# Designing a minibinder against a helix and strand edge of a histidine kinase

An arginine stands at the end of a helix in this target, a histidine kinase from Actinomycetes, between a largely nonpolar helical face and a strand rich in acidic residues. The starting design, a 93-residue minibinder, lays a helix across that face and pairs a strand with the target's, backbone to backbone. Every structure and binding outcome described here comes from computation, and none from measurement.

Target sequence: MLEARAAIRGLRPPVLDDLGLAGGLASLARSIPQIDLEVELDDTRLPEHIELALYRIAQECLQNVVKHANAKTARLCFSVDGGTARLEIADDGIGFNTSEQPLGGDEMGGYGLLSMAERAELVGGQLHIRSRAGSGTTVTATIPLTTR

Starting binder: MSEEERKREERKRLAREIRALQREIARLERKLGVPSRARIVPRHGGQSLPIYRGGGDHSETERVRRFQKLDPKDVDFAVRILRLFARELRAAL

Backbone model:
Amino acid sequence: MLEARAAIRGLRPPVLDDLGLAGGLASLARSIPQIDLEVELDDTRLPEHIELALYRIAQECLQNVVKHANAKTARLCFSVDGGTARLEIADDGIGFNTSEQPLGGDEMGGYGLLSMAERAELVGGQLHIRSRAGSGTTVTATIPLTTR
Amino acid sequence: MSEEERKREERKRLAREIRALQREIARLERKLGVPSRARIVPRHGGQSLPIYRGGGDHSETERVRRFQKLDPKDVDFAVRILRLFARELRAAL
């Protein structure tokens, strides 16, 4: 028990312990100085594994925006409503056509998209990606918080 | 001291702390030369919390007036976010 908690804590960014997911997302958002980023952050605390999963999804999304989207603006929204946690990251970058290269294409790092979907599924949620070439990309993670 | 009086004094204290943090953040950003372009709006209980960038100096009275209608608990999260920003900027120096 104590050893497992210590290992999990070693992988968890310290800001999540203090300010939860909202603090972690605020820190990630400030690390990207070259993009006009609109950020809305609910201060609701979530179970540790869910906070960490959403943090890592956001981190990957923001890395993709920086590395691949050629975007000038982006939006990040975290909210909890009706027993569902929702994380959305949208950019105005180059996008890609999901019907032609959904997860195996080169353009948006197919491994990153699959990894994010797996993270959402491991905590009982799902990932939705909407993208079209020339129209930017929106990634949405939804995690139901009610017991099943 | 009445409950309303206690809340009024706490709002004054929080307004002063927010202003002090905003000044410190601006000073640190000038030293680092790379201010963040993120516009962060924390929410508490579904209510957006104003974290205003100072466009010019305002009297303490005006700052207190802005916060007079807010419950102190709703402002606490904004203060904690500002403390995080200042801490991260100090660590980057």

The arginine is the target's R30. Each trial edits the working design, meaning the best binder up to that point, and is compared with it. Edits always refer to binder positions.

## Polar partners of the target helix

The first trial, E88→Y, is predicted to perform far worse against the target than the working design. The binder's E88, in its third helix, hydrogen-bonds to the target's S27. With tyrosine there, the binder cannot be placed reliably, so its new contacts are unknown. A bulky, neutral ring is presumably a poor substitute for a flexible carboxylate at this polar spot.

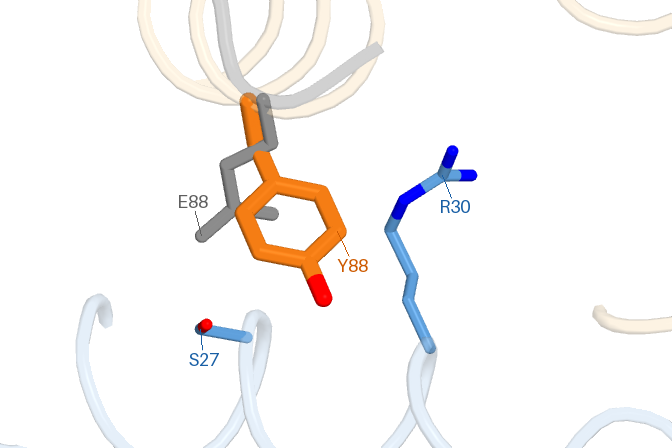
E88→Y overlaid on the earlier pose near target S27 and R30, with the old side chain gray, the new one orange and target residues blue. These views use one predicted model apiece and draw its polar contacts as dashes; the text follows the consensus of the predictions, so the two can differ.

For E29→D with E88→D, the model expects binding to fall sharply. The binder's E29, in its first helix, forms a salt bridge with the target's R30, while its E88 reaches the target's S27. Both edits keep the charge but remove a methylene, and no dependable binding geometry emerges. Lost reach is a plausible cause, though this trial cannot apportion it between the edits.

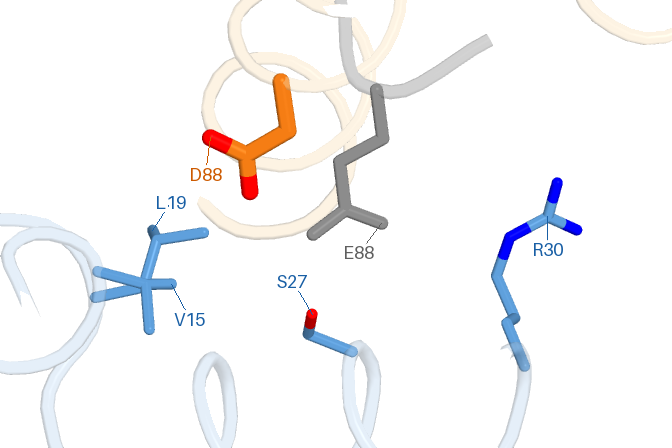
E88→D overlaid on the earlier pose, with target V15, L19, S27 and R30.

As for E29→L, the binder ends up with much weaker predicted binding. Leucine is roughly the size of glutamate but offers no charge to the target's R30, and the placement is again uncertain. The position appears to need more than bulk, so the working design keeps its glutamate.

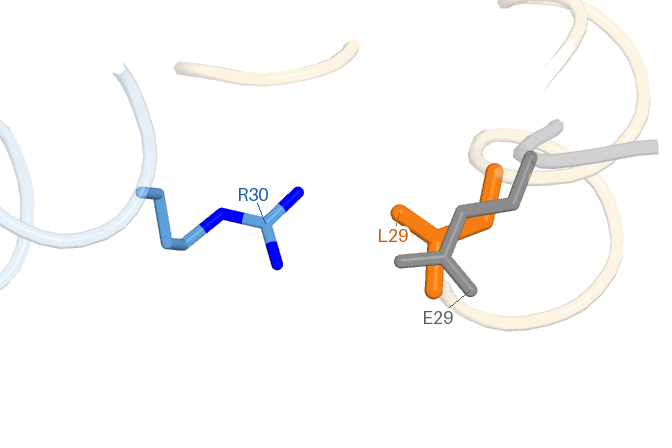
E29→L overlaid on the earlier pose beside target R30.

## The paired strands and their neighbours

Checked in silico, S48→K looks like an upgrade. Serine, on the binder's second strand, only grazes the target's E40, whereas lysine lies against it and forms a salt bridge. Elsewhere, the binder's R87 gains a salt bridge to the target's D18, and its R43 loses a backbone hydrogen bond to the target's D43. Lysine suits an acidic neighbour, but the gain may also reflect these wider shifts. K48 enters the working design.

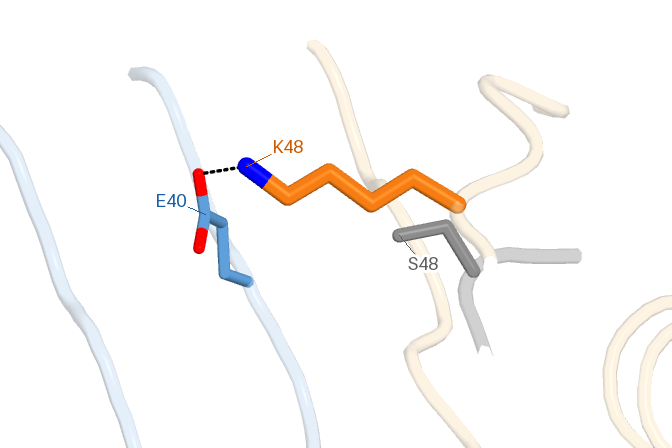
S48→K beside target E40.

The variant combining R43→E and L84→R performs far worse in prediction. The binder's R43 makes a backbone hydrogen bond to the target's L41, on the acidic strand, and its L84 rests against the target's V15, L19 and G23. The variant has no trustworthy pose. Either an acid placed among acids or a charge pushed into a nonpolar patch could be responsible.

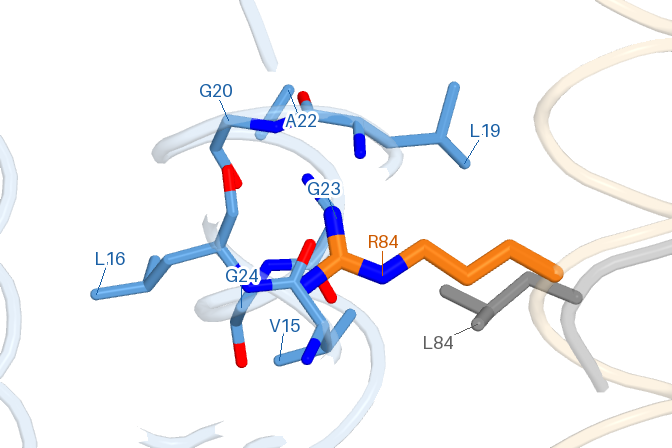
L84→R overlaid on the earlier pose, with target residues including V15, L19 and G23.

Tried alone, E88→D leads the model to expect a steep fall in binding. In the current working design, E88 both hydrogen-bonds to the target's S27 and pairs with its R30. With aspartate, the binder's position becomes uncertain. Shortening this side chain is thus enough for a large predicted loss, suggesting that the carboxylate needs the full length of glutamate.

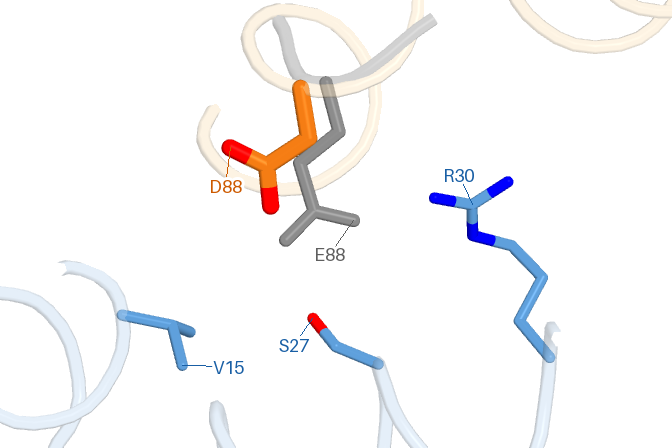
E88→D overlaid on the earlier pose, with target V15, S27 and R30.

With R39→Y, the binder is predicted to bind much less well. R39, in the binder's first strand, makes backbone hydrogen bonds to the target's L37 and V39 and a salt bridge to its E38. Tyrosine keeps none of these and only brushes L37 and V39, while the binder's S36 loses hold of the target's R30. Backbone pairing evidently can depend on the side chain, perhaps through its charge or fit.

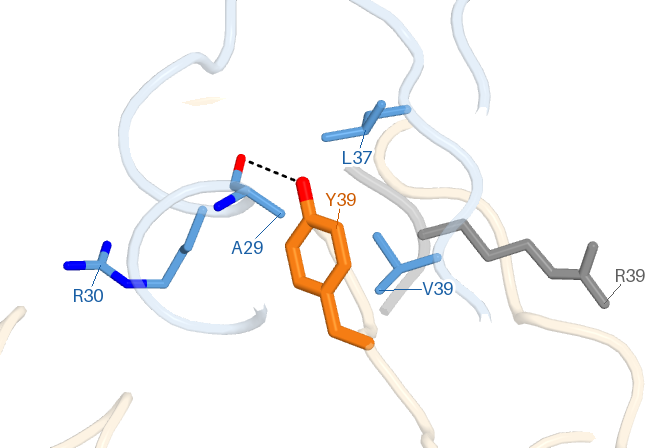
R39→Y with the old binder overlaid on the new pose, near target A29, R30, L37 and V39.

In silico, P42→V looks like a major upgrade. Proline, in the same binder strand, has little contact with the target's L41; valine settles against the target's D43. Further along, the binder's R37 gains a backbone hydrogen bond to the target's L37. Proline has a constrained backbone and no amide hydrogen, whereas β-branched valine favors strands, so the benefit may lie in more regular pairing. V42 is carried forward.

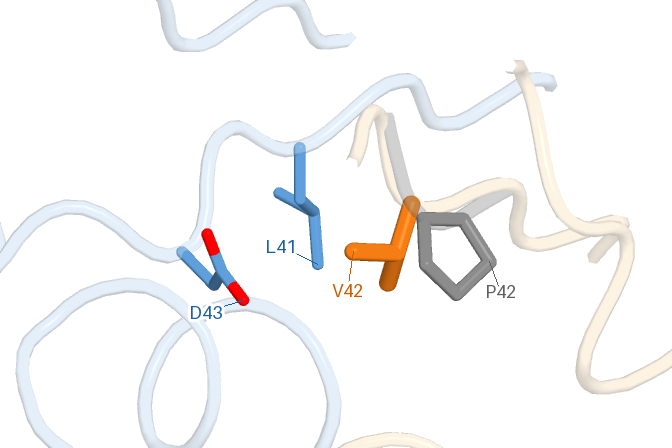
P42→V with target L41 and D43.

## The surface around the target's R30

Against the target, the variant with D74→L and F85→L is predicted to perform better than the working design. Both positions lie in the binder's third helix. Residue 74 has no lasting target contact in either form, and L85 touches the target's A26 and R30 as phenylalanine did. The binder's E29 regains its salt bridge to R30, which had lapsed, and its V34 backbone gains a hydrogen bond to that arginine, although V42 loses contact with the target's D43. A smaller residue 85 may let the surroundings settle, but neither edit is tested alone. Both are kept.

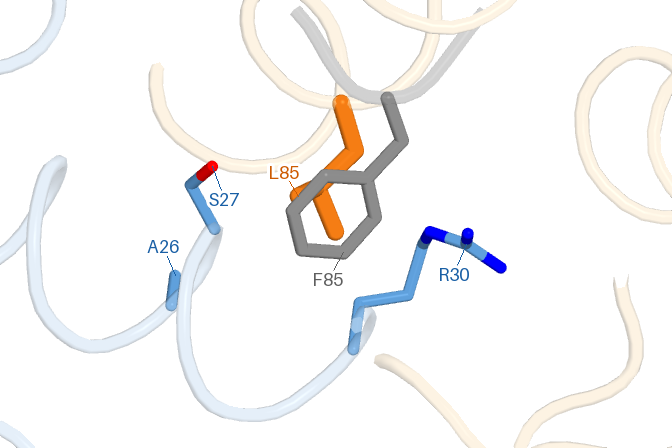
F85→L with target A26, S27 and R30.

For E29→Q with K48→P, the model expects binding to fall. Neutral glutamine retains only a glancing contact with the target's R30, and proline gives up the salt bridge to the target's E40. The binder's E88 picks up a salt bridge to R30, apparently without making up the difference. Proline may also disturb the second strand, and the effects of the two edits cannot be separated.

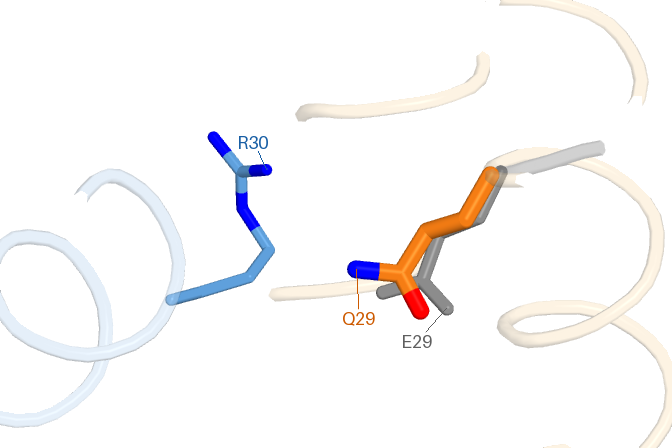
E29→Q beside target R30.

As for L85→H, the binder ends up with weaker predicted binding. Histidine still touches the target's R30 but loses leucine's contact with A26. The binder's E29 and V34 also release R30, while its E88 pairs with it. A polar ring seems less suited than leucine to covering the methyl group of an alanine.

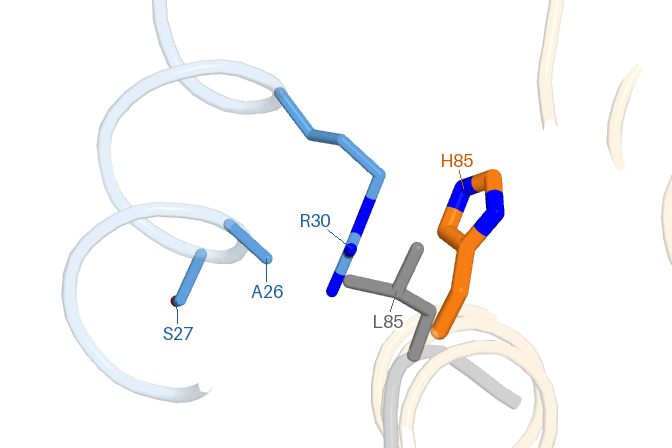
L85→H with target A26, S27 and R30.

Checked computationally, S36→P with L89→K looks like a downgrade. The binder's loop residue S36 lies against the target's R30 and hydrogen-bonds to its backbone; proline maintains neither contact. Lysine at 89 touches R30 as leucine did, but brings a positive charge close to it. The lost bond and the likely repulsion are both credible causes.

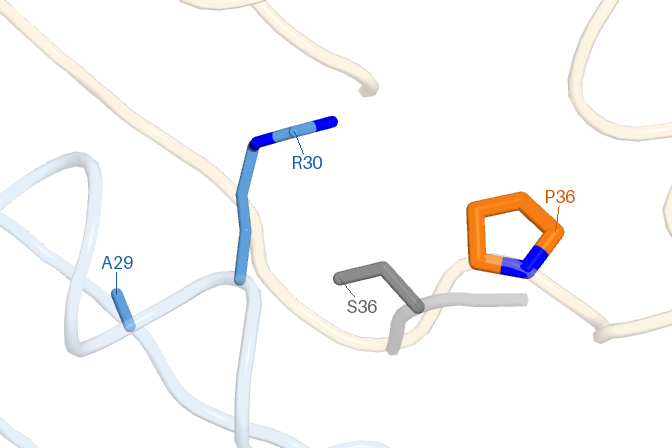
S36→P with target A29 and R30.

The L85→N variant performs far worse than the working design in prediction. Like histidine, asparagine keeps contact with the target's R30 and loses A26, and the binder's I81 also leaves the target's L19. Since phenylalanine and leucine both reach A26, position 85 appears to need a nonpolar side chain. Being small as well as polar may explain why asparagine costs more than histidine.

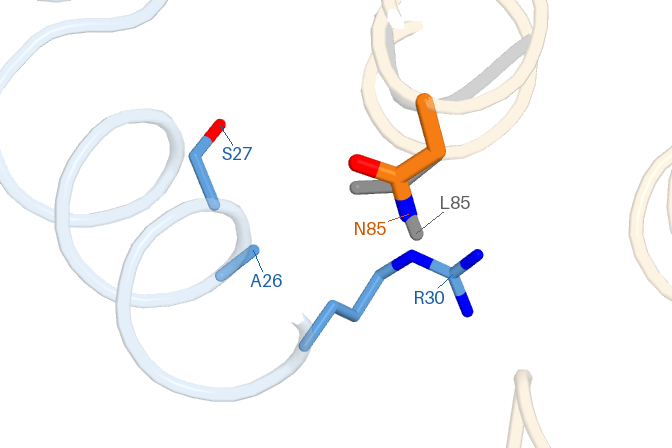
L85→N with target A26, S27 and R30.

For S36→W with H44→R, binding is expected to drop. Tryptophan spreads over the target's A29, R30 and P33 but lacks serine's hydrogen bond to the R30 backbone. Arginine, on the binder's first strand, replaces a hydrogen bond to the target's D43 with a salt bridge. Meanwhile the binder's E29 and V34 lose their bonds to R30. The added contacts seem not to repay this disruption, though neither edit can be singled out.

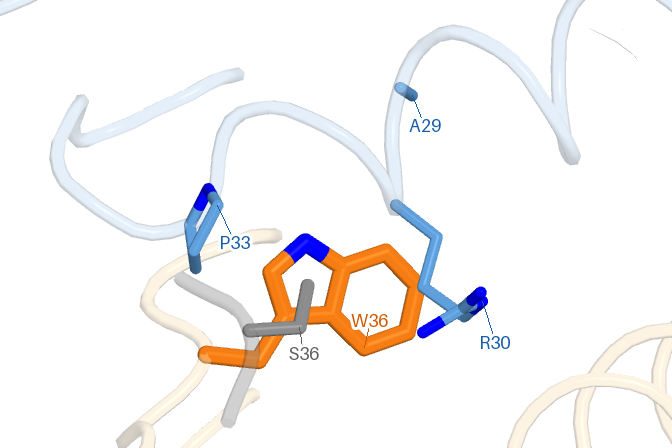
S36→W with target A29, R30 and P33.

## The loop, strand and helix flanking the arginine

With R37→K, the binder is predicted to bind about as well as before. This binder loop arginine forms a salt bridge with the target's D36 and hydrogen bonds with the backbone of its Q34 and L37. Lysine keeps only the packing against the target's I35 and D36. The contacts do not explain the tolerance, although the retained positive charge may help. The working design keeps R37.

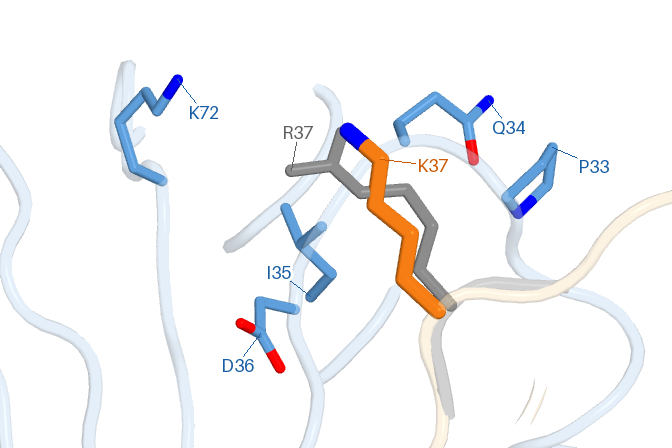
R37→K with target P33, Q34, I35, D36 and K72.

In silico, the reversion K48→S looks like a wash. The salt bridge to the target's E40 disappears, and serine makes no persistent contact in its place. The earlier benefit of lysine therefore seems to depend on context, and the edits adopted since may have made it dispensable. K48 stays.

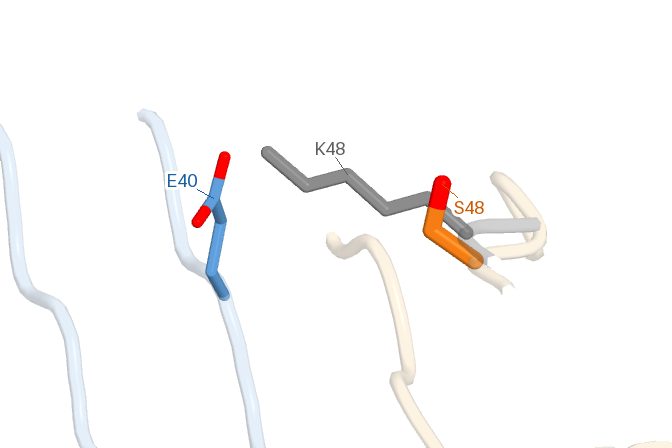
K48→S beside target E40.

Against the target, the I81→G variant is predicted to perform far worse. Isoleucine, in the binder's third helix, covers the target's L19, A22 and A26, whereas glycine scarcely reaches L19. The binder's E29 and V34 also lose their bonds to the target's R30. Glycine probably leaves a cavity between the helices and may loosen the binder helix itself.

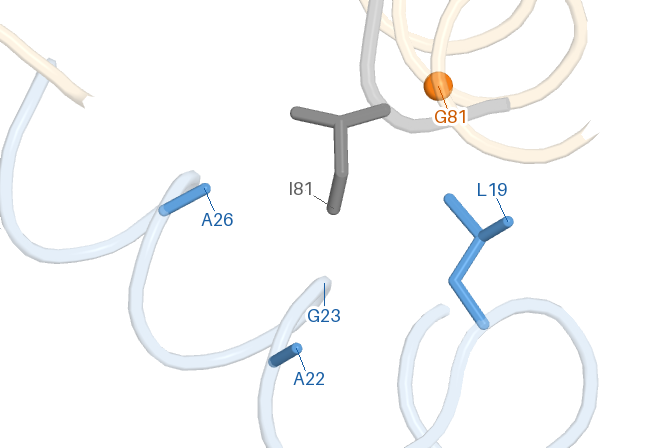
I81→G with target L19, A22, G23 and A26.

## The assembled interface

The best design overall carries P42→V, S48→K, D74→L and F85→L. Its interface is modelled with confidence, and its predicted binding is far better than that of the starting design.

Final binder: MSEEERKREERKRLAREIRALQREIARLERKLGVPSRARIVVRHGGQKLPIYRGGGDHSETERVRRFQKLDPKLVDFAVRILRLLARELRAAL

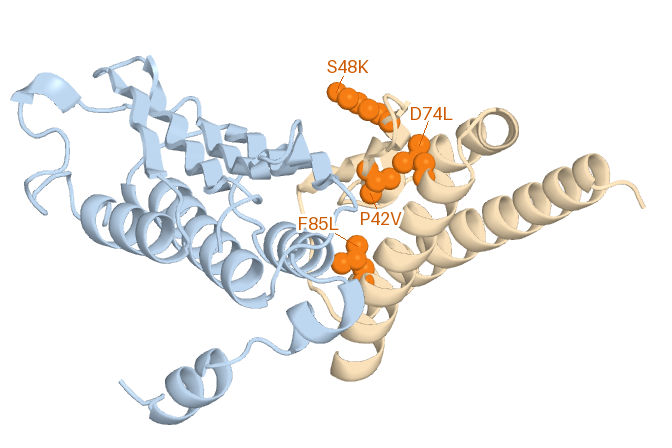
The final complex, with the target pale blue, the binder pale orange and side chains that differ from the start as orange spheres.

Over the target's helical face, from V15 to A26, the predictions favor substantial nonpolar side chains: isoleucine at binder position 81 and leucine at 85, with F77 and L84 completing the patch. Glycine at 81 and polar residues at 85 are to be avoided.

Around the target's S27 and R30, they favor glutamate at binder positions 29 and 88, where aspartate and tyrosine at 88 and leucine at 29 are all costly. Retaining the binder's S36 and L89 and keeping positive charge away from R30 are also favored, on the weaker evidence of combined edits.

Along the target's acidic strand, the predictions favor continuous backbone pairing through binder residues 39, 41 and 43, with arginine rather than tyrosine at 39 and valine rather than proline at 42. Basic side chains complement this edge, but the salt bridges from binder positions 37 and 48 can each be given up at little predicted cost, provided the strand pairing and nonpolar core remain in place.